Researcher: How does a nanobody grip a surface that mixes nonpolar side chains, exposed backbone and charges of both signs? The target is the protein component of bacterial ribonuclease P.

Target sequence: MKRKFRLRKSTEFQRVRRYGSSFAHPLIVLLALPNEQEFSRFGIAAGRSLGNAVHRNRAKRLMRAALQPLFRHVAPGWDVLLIARKPLLGASFPQIQSALSELSTRAKILTNAR

Starting nanobody: QVKLQQSGGGLVQPGGSLRLSCAASESISNILRQGWYRQAPGNQRELVATITDNGRINYADSVKGRFTISRDNAKNTVYLQMNNLEPGDTAVYYCNLIARIGRGSFEQYWGQGTQVTVSS

In silico complex, binder last:
Amino acid sequence: MKRKFRLRKSTEFQRVRRYGSSFAHPLIVLLALPNEQEFSRFGIAAGRSLGNAVHRNRAKRLMRAALQPLFRHVAPGWDVLLIARKPLLGASFPQIQSALSELSTRAKILTNAR
Amino acid sequence: QVKLQQSGGGLVQPGGSLRLSCAASESISNILRQGWYRQAPGNQRELVATITDNGRINYADSVKGRFTISRDNAKNTVYLQMNNLEPGDTAVYYCNLIARIGRGSFEQYWGQGTQVTVSS
Repeated sequence: MKRKFRLRKSTEFQRVRRYGSSFAHPLIVLLALPNEQEFSRFGIAAGRSLGNAVHRNRAKRLMRAALQPLFRHVAPGWDVLLIARKPLLGASFPQIQSALSELSTRAKILTNAR
Repeated sequence: QVKLQQSGGGLVQPGGSLRLSCAASESISNILRQGWYRQAPGNQRELVATITDNGRINYADSVKGRFTISRDNAKNTVYLQMNNLEPGDTAVYYCNLIARIGRGSFEQYWGQGTQVTVSS
């Protein structure tokens, strides 16, 4: 994913955490906040509850991989933060993909494309 | 339930003009942003022009100076005036509206889309 499509600064993550709409799934929390960019941006986080750095980095890699096919269906103009929850580490990749798809639909951030 | 109804669009020669309209079926409070987006085949939907509730306007660089967004709040309608059209402007154009409906809660509405084709 290109650098311009990433949330990078801690202030950007904090803004989405504070003001975004929050949608929970057993595997992932999705937060979404309208932005003023020409495109949507994505941040990926894994909290301390997931364990050590190895576990957190694995969770982030799994979420990045699951996001890739969904990326082009997200409408422009959203800052999206994905937070891995501990059960994600034990889930299959299709389950992680399904969780992201469900959350994106509930958040109404997808295009109404055919 | 709010619906956004688009009108306008069609086939035009390079250098021509079109005006798109997007009417909401009812008045919407707490609007954060309204705008126009476009999507060409095989591409992601991209921003064309937006206007915020307080009147701040943003245009994509590719349309600055040629396109003008405006709105008529009495008619719940947003417009896109497109002048000096180029073949690269060919796309389906969608209007969009985002409203805050509560703390950390937003609604997003899309119009049905209208085809704009710029061809000689």

Modeller: It has to cover nonpolar surface while giving partners to the polar groups it buries. Every structure and binding effect we discuss is computed rather than measured. Numbering runs sequentially along each chain, without an antibody scheme.

Researcher: So if I introduce F106->V in the binder's CDR3, does binding go down?

Modeller: Yes, predicted binding drops sharply. F106 rests against the target's L33 and P34, and with valine no reliable pose emerges. Valine may be too short to cover that patch.

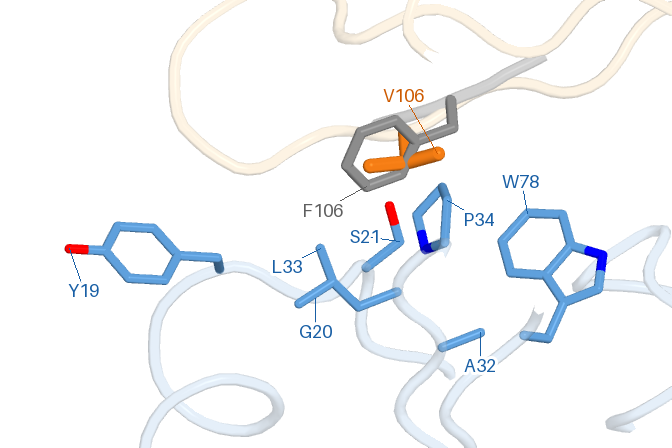
F106->V near target L33, P34 and W78, with the old side chain gray, the new one orange and target residues blue. Each close-up shows one of several predicted models, with close polar atoms joined by dashes; the text follows the consensus of the predictions, so the two can differ.

Researcher: How should Q108->L, also in CDR3, rank against the working design?

Modeller: Below it, in the predictions. Q108 lies against target W78 and hydrogen-bonds to both W78 and the backbone of target K108. The mutant's placement is uncertain, but leucine's side chain cannot make those bonds.

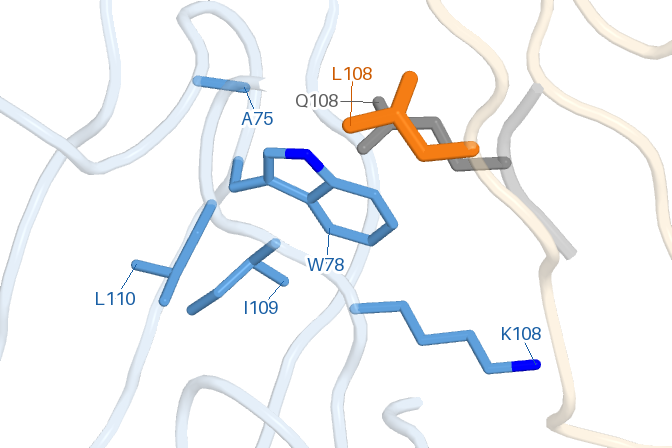
Q108->L beside target W78 and K108.

Researcher: Would R33->N in CDR1 make the binder better?

Modeller: Probably not; it looks far worse. R33 hydrogen-bonds to the backbone of target N35. The mutant has no dependable pose, perhaps because asparagine cannot reach as far.

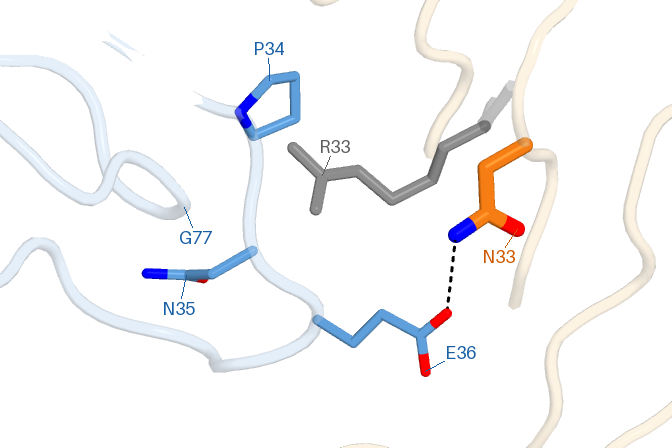
R33->N near target P34, N35 and G77.

Researcher: Say whether Y59->Q/F106->I hurts or helps.

Modeller: Neither, as modelled, so the working design stays. CDR2 position 59 only grazes target E38 either way. I106 keeps contact with target L33 and P34, adds S21 and W78, and bonds to S21 through its backbone. Binder R100 gains a hydrogen bond to the target's Y19 backbone. Isoleucine may supply nonpolar bulk that valine lacks.

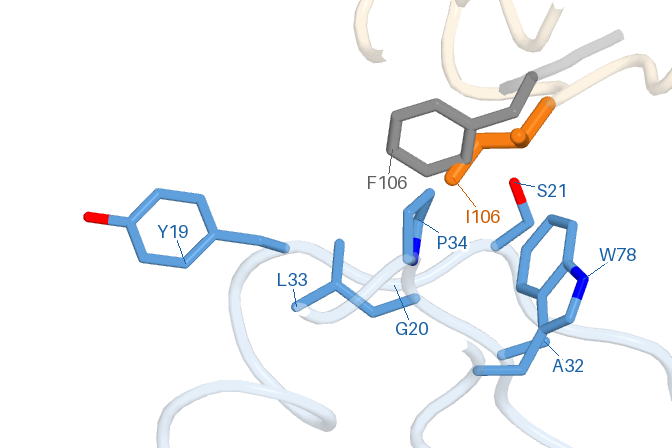
F106->I among target S21, L33, P34 and W78.

Researcher: Estimate whether R33->A improves, impairs or maintains binding.

Modeller: It likely impairs binding severely. Alanine removes the group that bonds to the target's N35 backbone, and no convincing complex is predicted.

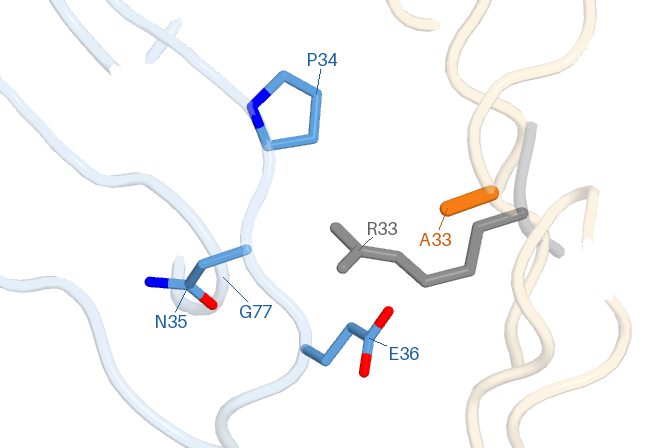
R33->A near target N35 and G77.

Researcher: If I introduce Y59->F, does binding go down?

Modeller: No, it is predicted to hold steady, and the edit is not kept. Either ring merely brushes target E38, so the hydroxyl seems dispensable. Binder Q44 gains a hydrogen bond to the target's F71 backbone, without evident benefit.

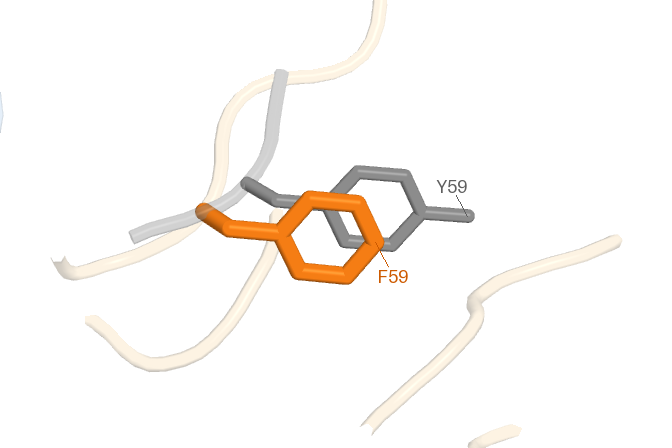
Y59->F, with no target residue close enough to draw.

Researcher: Where does G102->S/Q108->N rank against the working design?

Modeller: Below it in predicted binding, with an uncertain pose. G102 in CDR3 has no steady target contact, while Q108 bonds to target W78 and K108. Shortening that amide could strain those bonds, but losing glycine's flexibility could also matter.

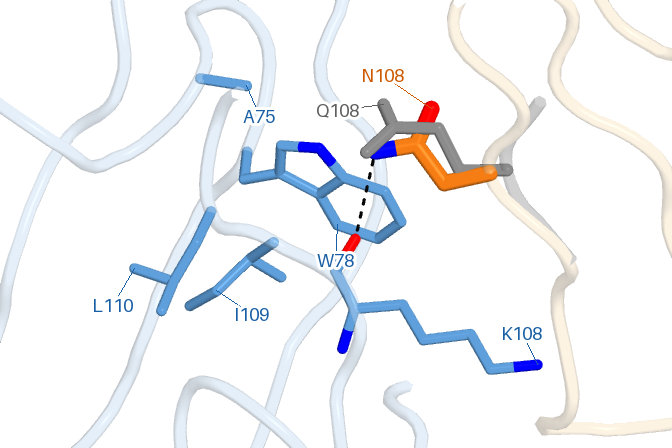
Q108->N beside target W78 and K108.

Researcher: Would R33->S make the binder better?

Modeller: Probably not; it looks much worse and cannot be placed reliably. Serine can hydrogen-bond, but is presumably too short to replace arginine at the target's N35 backbone.

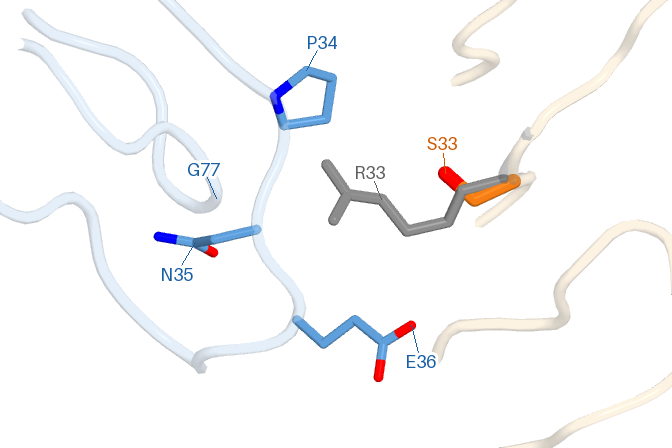
R33->S, overlaid on the earlier design's pose, near target N35 and G77.

Researcher: Does R56->K/Q108->N hurt or help?

Modeller: It is predicted to hurt, leaving the pose unresolved. R56 in CDR2 lies against target E36 and forms a salt bridge with it, while Q108 engages target W78 and K108. Both replacements keep similar chemistry with less reach, and this pair alone cannot assign the blame.

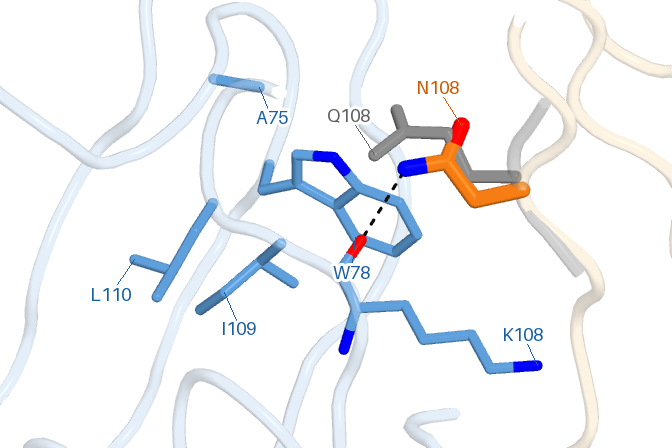
Q108->N near target A75, W78 and K108.

Researcher: Estimate what G104->N in CDR3 does to binding.

Modeller: It likely improves binding greatly, and this mutant becomes the working design. Glycine offers only a backbone hydrogen bond to target S21. Asparagine keeps that, bonds to the backbone of target R18, Y19 and G20, and nestles against Y19 and G20. Its amide appears well suited to exposed backbone where a helix ends.

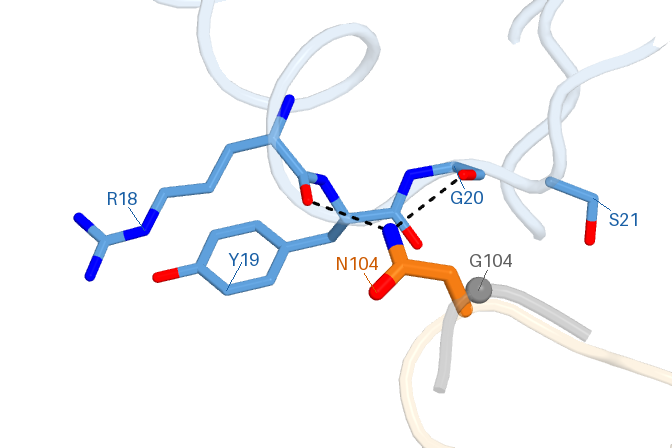
G104->N beside target R18, Y19, G20 and S21.

Researcher: If I now introduce R33->L, does binding go down?

Modeller: Yes, predicted binding falls steeply, and no trustworthy pose remains. In this working design R33 bonds to the backbone of target G77 as well as N35. Leucine has bulk but no side-chain donor, suggesting that the position needs both reach and hydrogen bonding.

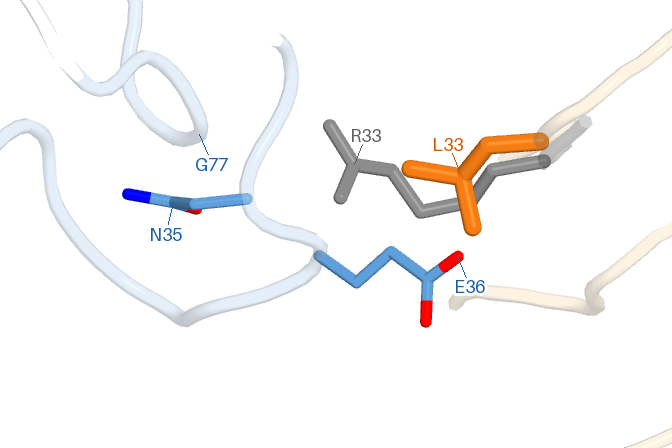
R33->L near target N35, E36 and G77.

Researcher: How should E107->D in CDR3 rank against the working design?

Modeller: Above it, by prediction, so the edit is carried forward. Both acids form a salt bridge with target K108, so the contacts don't explain the gain. Possibly the shorter side chain gives up less freedom on pairing.

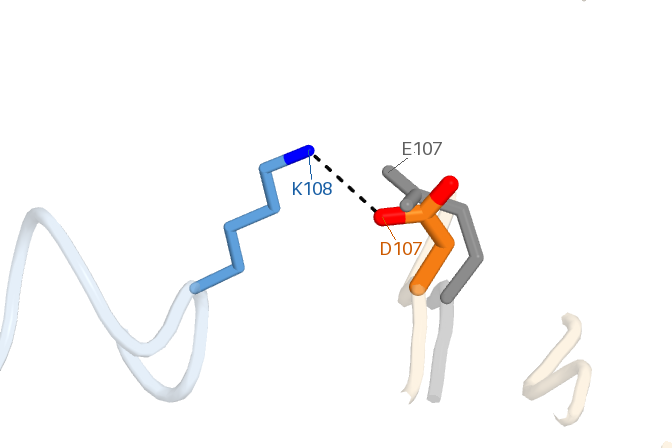
E107->D beside target K108.

Researcher: Would R56->K alone make the binder better?

Modeller: Probably not; it looks unchanged, and arginine stays. The salt bridge to target E36 fades to a glancing contact at no apparent cost. That points toward Q108->N as the trouble in their earlier pairing, although the background differs.

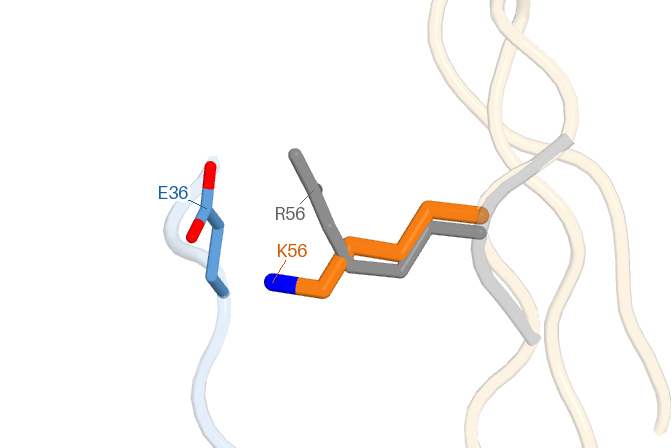
R56->K beside target E36.

Researcher: Say whether D53->G/I101->P hurts or helps.

Modeller: It helps, as computed, and both edits join the working design. Neither CDR2 position 53 nor CDR3 position 101 steadily touches the target before or after, so contacts offer no explanation. Glycine might ease a turn and proline might stiffen a loop, but neither can be credited alone.

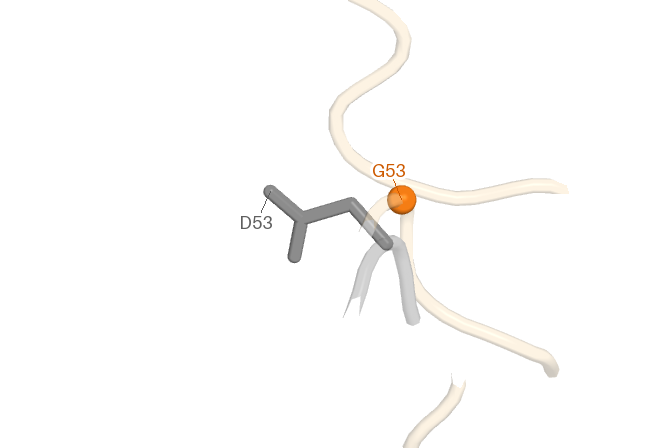
D53->G, with no target residue close enough to draw.

Researcher: Estimate whether N104->G/Q108->N improves, impairs or maintains binding.

Modeller: It likely impairs binding greatly. Position 104 loses its hold on target R18, Y19 and G20, and just skims S21. N108 still touches target W78 and bonds to the K108 backbone, but lacks the hydrogen bond to W78.

Elsewhere, binder R45, F106 and W110 lose contacts with target N112, G20 and T111, respectively, though binder R100 gains a bond to the target's Y19 backbone. Both edits may contribute to this wider loosening.

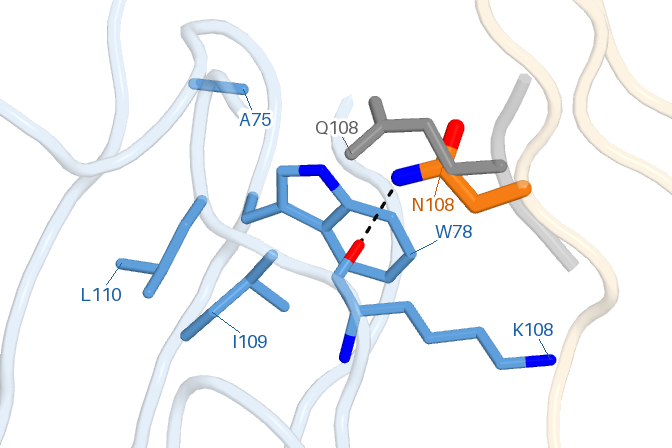
Q108->N near target W78, K108 and I109.

Researcher: If I introduce N58->D/F106->N, does binding go down?

Modeller: Yes, it is expected to drop heavily, with no credible pose. N58 in CDR2 only grazes target E38, whereas F106 now covers target G20, S21, L33, P34 and W78. A small polar amide probably suits that largely nonpolar patch poorly, though D58 might also repel target E38.

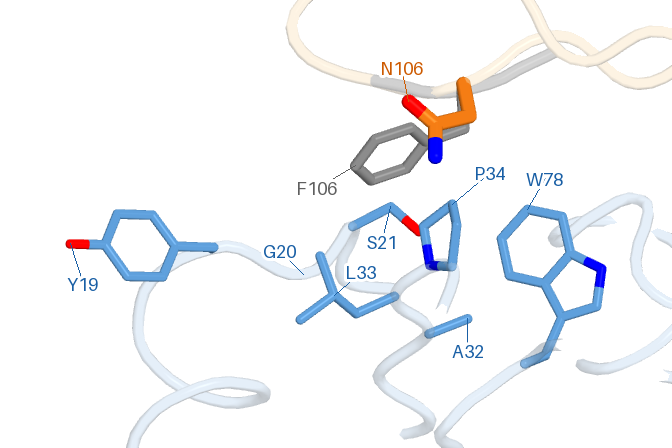
F106->N, overlaid on the earlier design's pose, near target L33, P34 and W78.

Researcher: How does R56->K rank against the present working design?

Modeller: Level with it in predicted binding, so it is not adopted. Lysine loses the salt bridge to target E36 and finds no steady partner, again suggesting that this bridge contributes little.

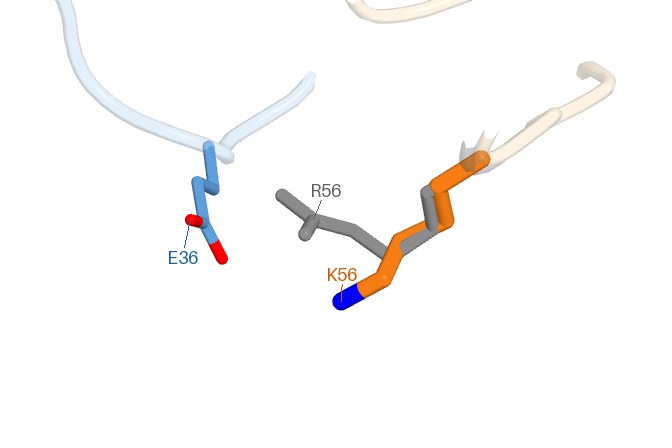
R56->K near target E36.

Researcher: Which design comes out best overall?

Modeller: The one carrying D53->G/I101->P/G104->N/E107->D. It is predicted to bind far better than the start, with a confidently modelled interface.

Its sequence: QVKLQQSGGGLVQPGGSLRLSCAASESISNILRQGWYRQAPGNQRELVATITGNGRINYADSVKGRFTISRDNAKNTVYLQMNNLEPGDTAVYYCNLIARPGRNSFDQYWGQGTQVTVSS

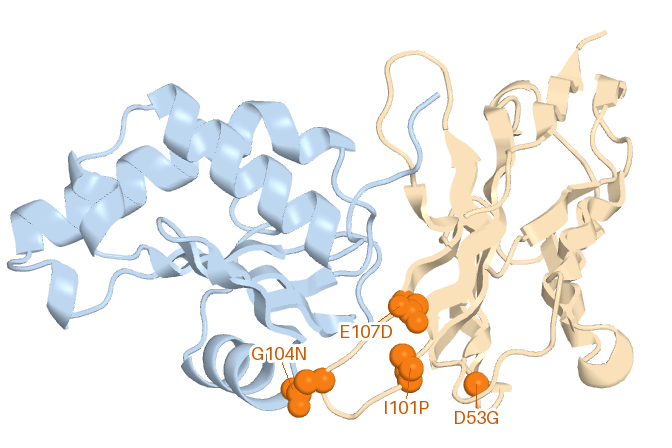
The whole final complex, with the target pale blue, the binder pale orange and side chains that differ from the start as orange spheres.

Researcher: What does this target want from a binder?

Modeller: The predictions favor side chains that reach its exposed backbone: arginine at binder position 33 for target N35 and G77, asparagine at 104 for target R18 through G20, and glutamine at 108 for target K108, with a further bond to W78. They also favor a sizeable nonpolar residue at 106 over target L33, P34 and W78, either phenylalanine or, judging from one paired mutant, isoleucine.

Aspartate is preferred to glutamate at binder position 107, opposite target K108, and glycine 53 with proline 101 is favored as a pair. Binder positions 56 and 59 look tolerant of the replacements considered. The changes to avoid are short or nonpolar residues at 33, glycine at 104, valine and probably polar residues at 106, and leucine and probably asparagine at 108.